Mutating an antibody Fv against a Lachnospiraceae HPr domain-containing protein

The target is an HPr domain-containing protein from Lachnospiraceae: MVKKTVKFVTPGQILSFCKACQKMKSDIDVKDVSDKRVVINGKSLMGMMTIQMGMPMHLVVNGEDEGLTDRYFGRFELH

The starting Fv, numbered sequentially along each chain, is: VH: QVQLQQSGPRLVRPSQTLSLTCAISGDSITSEGVFWSWIRQSPSRGLEWLGRTLYQGRWVNDYAVSVKSRITVNPDTSRNQFTLQLNSVTPEDTALYYCARFSVKKSSFGLAFDYWGQGTLVTVSS VL: QSALTQPASVSGSPGQSITISCTGTSSFLGETDIISWYQQHPDKAPKVLLYEVSKRPSGVSSRFSGSKSGNTASLTISGLQAEDQADYHCSSLGENNPFVFGGGTKLTVL

Predicted structure:
Amino acid sequence: MVKKTVKFVTPGQILSFCKACQKMKSDIDVKDVSDKRVVINGKSLMGMMTIQMGMPMHLVVNGEDEGLTDRYFGRFELH
Amino acid sequence: QVQLQQSGPRLVRPSQTLSLTCAISGDSITSEGVFWSWIRQSPSRGLEWLGRTLYQGRWVNDYAVSVKSRITVNPDTSRNQFTLQLNSVTPEDTALYYCARFSVKKSSFGLAFDYWGQGTLVTVSS
Amino acid sequence: QSALTQPASVSGSPGQSITISCTGTSSFLGETDIISWYQQHPDKAPKVLLYEVSKRPSGVSSRFSGSKSGNTASLTISGLQAEDQADYHCSSLGENNPFVFGGGTKLTVL
């Protein structure tokens, strides 16, 4: 299980993130930092369209290819 | 079934605030999987998306880059309606304003603006 | 300045087929199936005609069809009828705004 804090500031980033998730075998959840009831499937563009752009989110990657997390999603990581 | 009824003034003076209301019937403003949006239309720019509000455990708002510094979209759950406020208007804000619902649900005809208000022509002029 | 480019006008005769193009220049049209078409008659609000590239809402005639190739979406109207005379708008995911519209196409039925 790999956990990161990420941020998406443009619709293009949301689309690119979603496409990368769809190439992975792992389960990928995007969670609200302040409200744990908000859990979005990273592979679902419909779901990812409901996030507020610029809002920090928790990324949770869990599965056999979770080791690819930094390669695919490092550019979205908050520092 | 779903109907969006618009109201608000048709004439606004430059530098003032444009304020429009969209009342929802046949649906709830807190319904899952829908965005409540404002779109305007002018001869020079065509249809232009302005902003949205949606409820997902909390209110999510996003605005078009071109108006982001001047716009607010406010939900009102008690009246089942949402408003557009556009500050500091100029004659370039003269347009036909629509409210519209965008649905992302698979069980509707999703990923489109499926219901539109009747439109409100707003003129910005001294 | 539309992020989606449509021809300003097209025309056809009753019974013919016509195609309206929608090409992305500042959008993700070629990267997504979030592509919709709207028909707008004079003094009326737009009405959804197609969604997800080619899907028709209930009550929309099968004479309306949609497709996508590369960065261009197409609306095809077969068996043109006088009531098809209207403005047609495409929409997709924008680079900076969640939604962008084409400049619109005026269809004249001659």

All structures here are predicted, and the effects on binding are computed from them, not measured.

The first mutant combines heavy Q56->N in CDR-H2 with heavy L111->M in CDR-H3. The glutamine lies against target V38 and hydrogen-bonds to T50, while the leucine rests on target M46. With both mutations in place, predicted binding rises. The shorter asparagine leaves V38 and bonds to both the backbone and side chain of T50, and the methionine contacts target M49. Either could account for the gain, and both are carried forward.

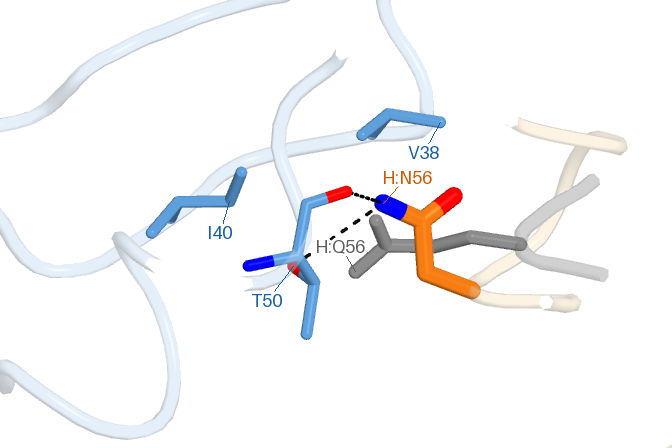
Heavy Q56->N near target V38, I40 and T50, with the old side chain gray, the new one orange and the target's residues blue. Throughout, dashed lines are the polar contacts of just the one model drawn; the discussion ignores those that don't recur across predictions.

Next come heavy V34->I and F35->Y in CDR-H1. The valine has no steady contact, whereas the phenylalanine sits on target M49 and T50. When the pair is modeled, the complex is destabilized. The isoleucine also finds no partner, and the tyrosine keeps the ring's contacts while bonding to the M49 backbone. However, heavy N56 loses its side-chain bond to T50 and heavy F102 leaves M49, so accommodating the hydroxyl may disturb the neighbors. Neither mutation is kept.

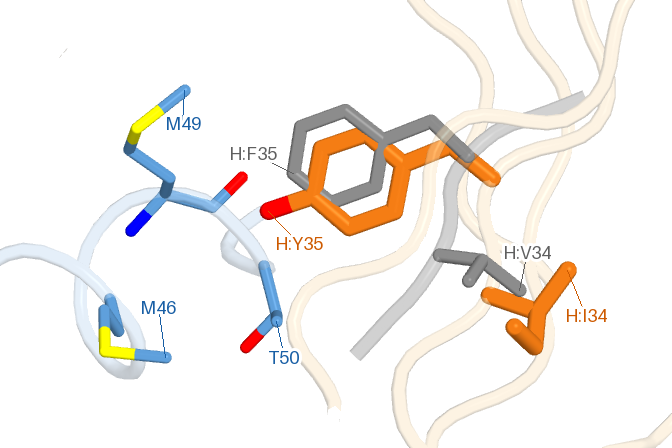
Heavy F35->Y and V34->I, with target M46, M49 and T50.

Light G94->F adds a ring in CDR-L3, where the glycine only grazes target P11. This mutant is predicted to be affinity-lowering. The phenylalanine merely skims target T10, P11 and G12. Although the light E95 backbone gains a bond to T10, heavy F35, heavy F102 and light I34 all lose target M49, suggesting that the added bulk unsettles the packing around that methionine.

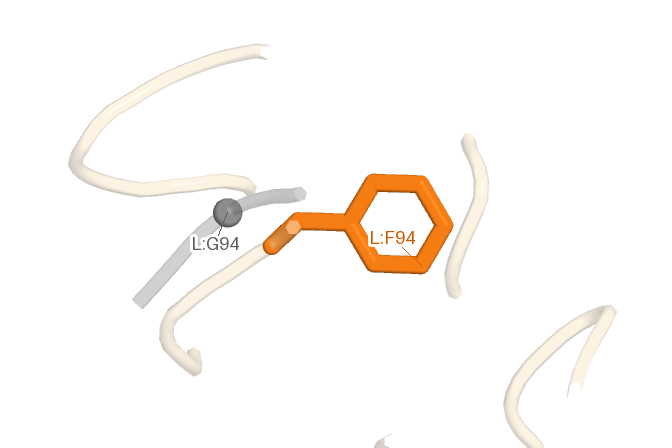
Light G94->F, with no target residue close enough to draw.

Heavy L54->F enlarges a CDR-H2 residue that leans on target T50. With phenylalanine in place, computed binding falls. The ring still meets T50, but hydrogen bonds disappear from heavy R52 to the target I51 backbone, heavy N56 to T50, and heavy D62 to the target M53 backbone. The site probably suits the shape of leucine better.

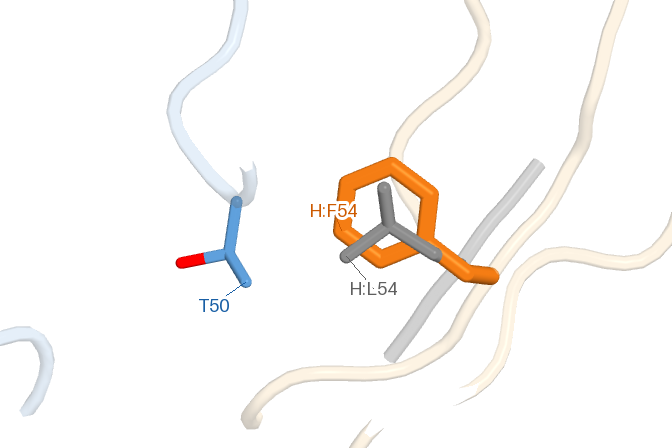
Heavy L54->F beside target T50.

Heavy F35->T removes the ring that covers target M49 and T50. In the model, this destabilizes the complex. Threonine makes no lasting contact, presumably because it is too short to reach the surface that phenylalanine buries.

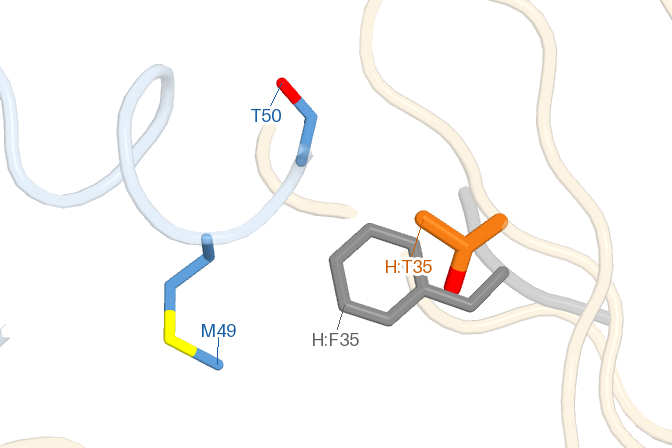
Heavy F35->T, with target M49 and T50.

Heavy N56->Q restores the starting residue and is paired with heavy R58->T. The asparagine bonds to target T50, and the arginine forms a salt bridge with target D32. The prediction classes this mutant as affinity-lowering. Glutamine retains the T50 bonds and regains target V38, while threonine touches target K36 instead of D32. Giving up all contact with D32 may be the cost, though the two mutations cannot be separated.

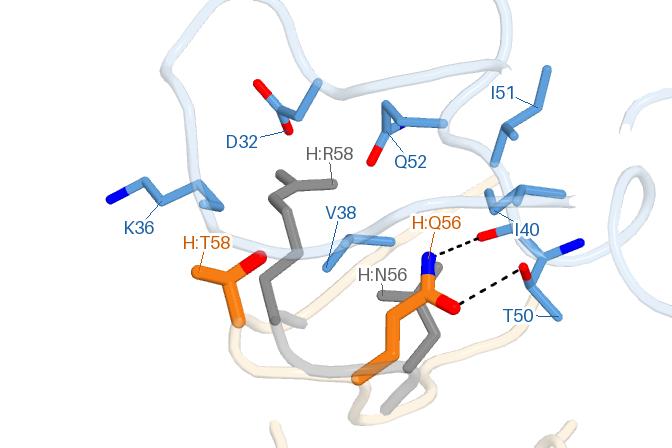
Heavy N56->Q and R58->T among target D32, K36, V38, I40, T50, I51 and Q52.

Heavy L54->I changes only the branching of the side chain lying against target T50. With isoleucine there, binding is expected to fall. The T50 contact survives, but heavy N56 again loses its bond to that side chain. Branching close to the backbone may make the loop sit less comfortably.

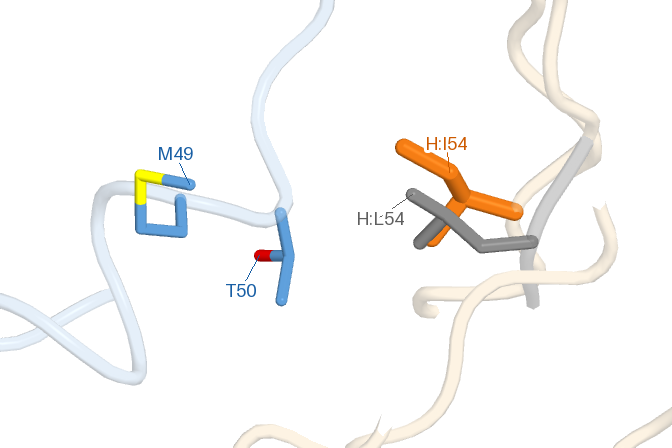
Heavy L54->I, with target M49 and T50.

Light E31->D shortens a CDR-L1 residue whose backbone bonds to target K19. When it is modeled, the complex is essentially unaffected. Aspartate makes the same bond, which plausibly depends little on side-chain length, although light P98 loses touch with target M53. The glutamate stays.

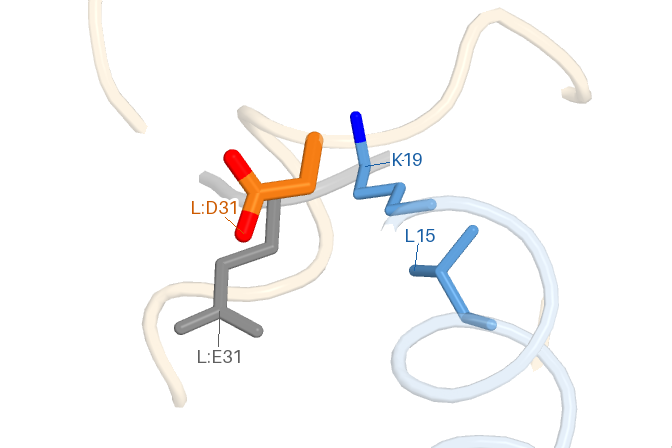
Light E31->D near target L15 and K19.

Light E31->D is then combined with light F28->I, replacing a ring that spans target P11, G12 and L15. This mutant is predicted to be affinity-preserving. Isoleucine reaches only G12, but aspartate now touches L15 and adds a salt bridge to its backbone bond with target K19. Gains and losses may cancel, and the first mutant remains the best design so far.

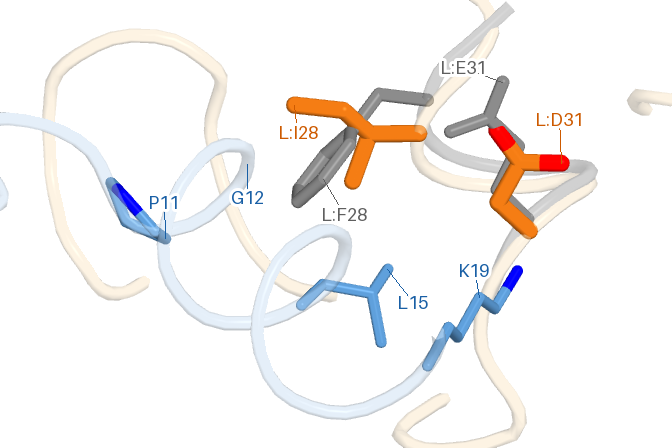
Light E31->D and F28->I, with target P11, G12, L15 and K19.

Light P98->F replaces a CDR-L3 proline that touches only target M53. With this mutation in place, predicted binding rises. The ring keeps M53 and extends to target P11 and M49, and heavy V60 picks up target I51. Covering this nonpolar patch apparently outweighs the loss of hydrogen bonds from heavy N56 to target T50 and from heavy D62 to the M53 backbone. Light F98 joins the best design so far.

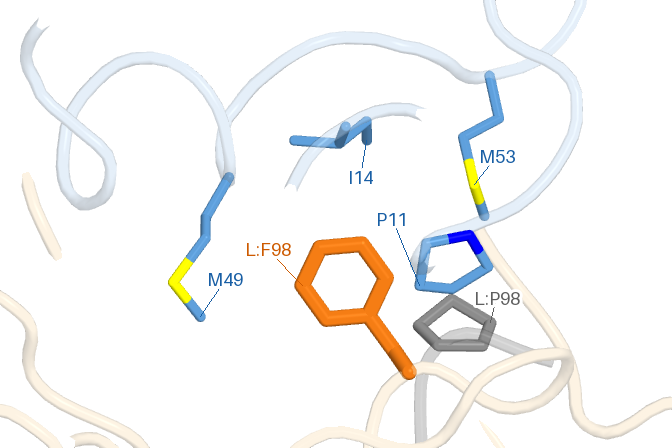
Light P98->F amid target P11, I14, M49 and M53.

Heavy R52->I comes with light F98->I. The CDR-H2 arginine bonds to the backbone of target M49, and the phenylalanine lies across target P11, M49 and M53. When these are modeled, the complex is strongly destabilized. No reliable binding orientation emerges, so there are no new contacts to interpret. Removing a polar anchor and a broad ring together may simply be too much.

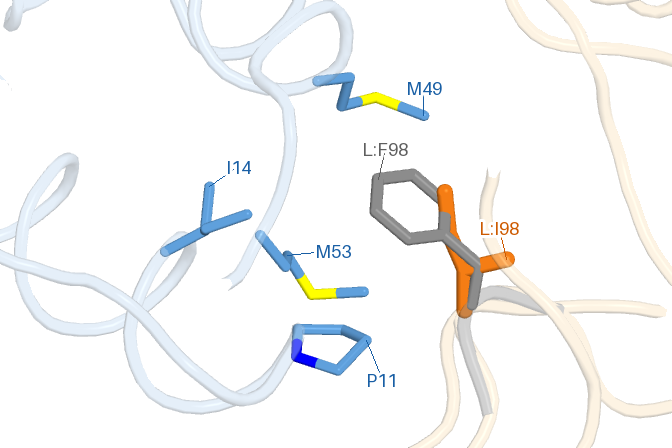
Light F98->I laid onto the earlier design's pose, with target P11, I14, M49 and M53.

Heavy R58->L is paired with light E95->D in CDR-L3. The arginine forms its salt bridge with target D32 and touches M55, while the glutamate shares a main-chain hydrogen bond with target G12. This mutant is computed to be affinity-enhancing. Leucine settles against target D32, D35 and V38, and aspartate only brushes target T10 and P11. Heavy D62 recovers its bond to the target M53 backbone, and light L93 meets target P11 and L15 as light F28 leaves L15. Closer packing may more than repay the salt bridge, but neither mutation can be credited alone. Both are kept.

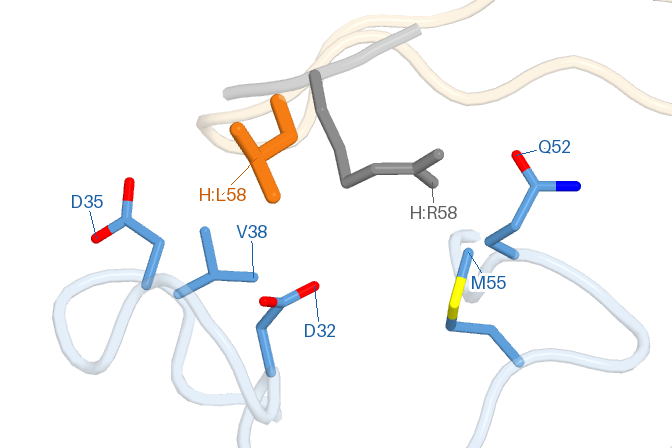
Heavy R58->L, with target D32, D35, V38, Q52 and M55.

Heavy V60->I and light F98->L alter a CDR-H2 valine resting on target Q52 and the ring that now touches target P11, I14, M49 and M53. With these in place, predicted binding falls sharply. Isoleucine adds target T50, but leucine retains only P11. Despite some new light-chain contacts, heavy R52 and N56 lose bonds to the target backbone, and heavy L58 leaves target D32. Leucine probably cannot fill the ring's space, though the heavy mutation may contribute too.

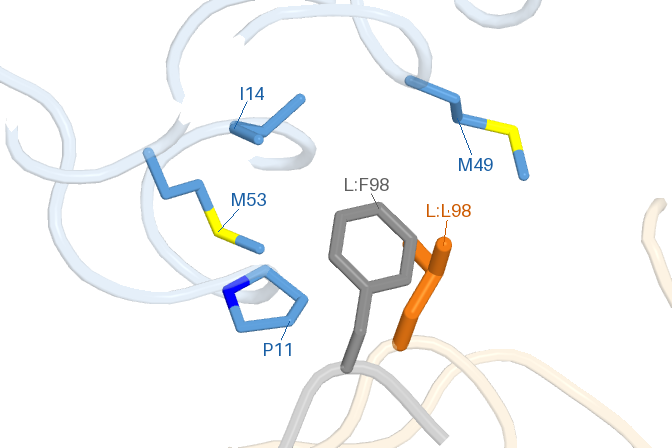
Light F98->L near target P11, I14, M49 and M53.

Heavy L54->V trims the residue on target T50, and light F99->D replaces a CDR-L3 ring on target M49. The modeled complex is greatly destabilized. Valine moves to target M46, aspartate finds no stable partner, and the Fv shifts, making new contacts but breaking CDR-H2 bonds to the backbone of target T50 and I51. A charge beside M49 is likely unfavorable, and valine may compound the problem.

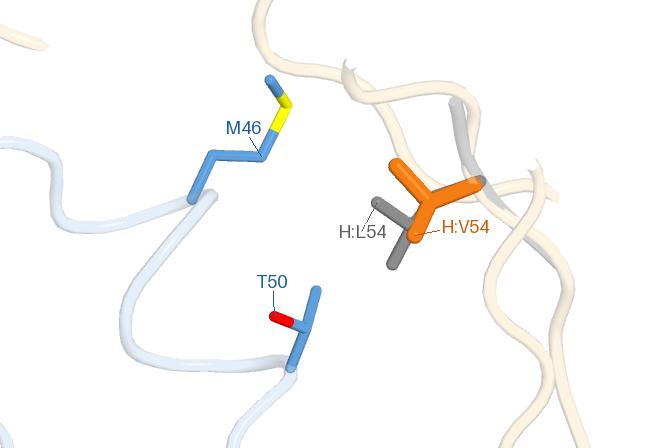
Heavy L54->V, with target M46 and T50 and the old binder laid onto the new pose.

Heavy G57->I and V104->F enlarge a CDR-H2 glycine that just reaches target V38 and a CDR-H3 valine on target M46 and M49. The mutant is predicted to be affinity-lowering. Isoleucine contacts target R37 and V38, and phenylalanine adds target T50. Meanwhile heavy F35 leaves T50, heavy N56 loses its bond to the T50 backbone, and heavy L58 leaves target D32. The larger side chains seem to displace more useful contacts than they supply.

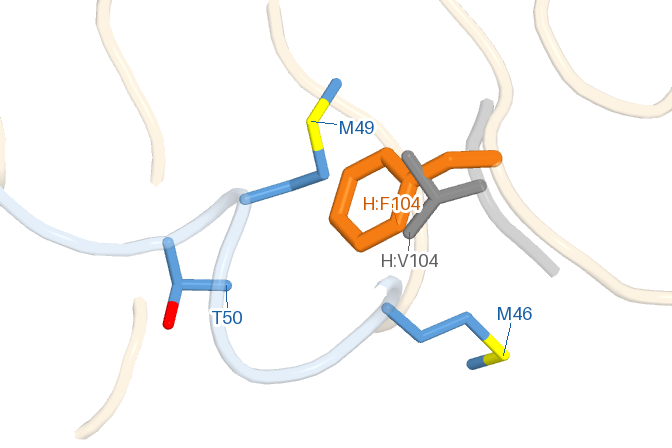
Heavy V104->F, with target M46, M49 and T50.

The best design overall carries heavy Q56->N, R58->L and L111->M with light E95->D and P98->F. Its interface is confidently modeled, and it is predicted to bind far better than the starting Fv.

Its sequence is: VH: QVQLQQSGPRLVRPSQTLSLTCAISGDSITSEGVFWSWIRQSPSRGLEWLGRTLYNGLWVNDYAVSVKSRITVNPDTSRNQFTLQLNSVTPEDTALYYCARFSVKKSSFGMAFDYWGQGTLVTVSS VL: QSALTQPASVSGSPGQSITISCTGTSSFLGETDIISWYQQHPDKAPKVLLYEVSKRPSGVSSRFSGSKSGNTASLTISGLQAEDQADYHCSSLGDNNFFVFGGGTKLTVL

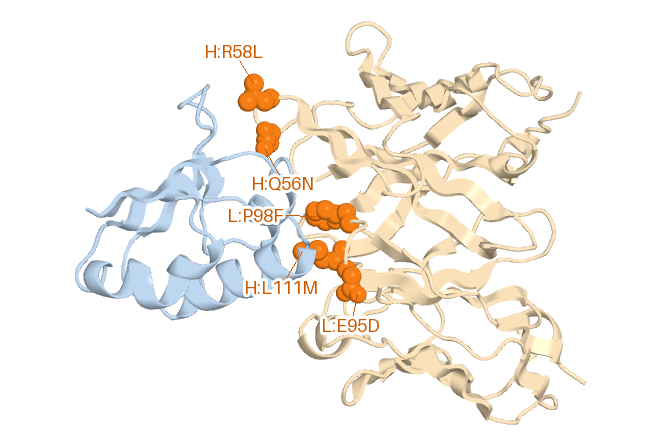
The whole final complex, with the target pale blue, the binder pale orange and side chains that differ from the start as orange spheres.

The predictions favor a nonpolar enclosure for target M49, built from heavy F35, F102, V104 and M111 and light I34, F98 and F99. The clearest single-mutation evidence supports phenylalanine at heavy 35 and light 98, where the latter also covers target P11, I14 and M53, and leucine at heavy 54 against target T50. Alongside this packing, they favor polar side chains at heavy 52, 56 and framework position 62 that bond to the target backbone between M49 and M53. Leucine can replace the salt-bridging arginine at heavy 58, and either acidic residue serves at light 31, near target K19. They argue against extra bulk at light 94 or reshaping heavy 54 and, less certainly because the mutations come in pairs, against removing heavy R52, shrinking light F98, putting a charge at light 99, or enlarging heavy 57 and 104.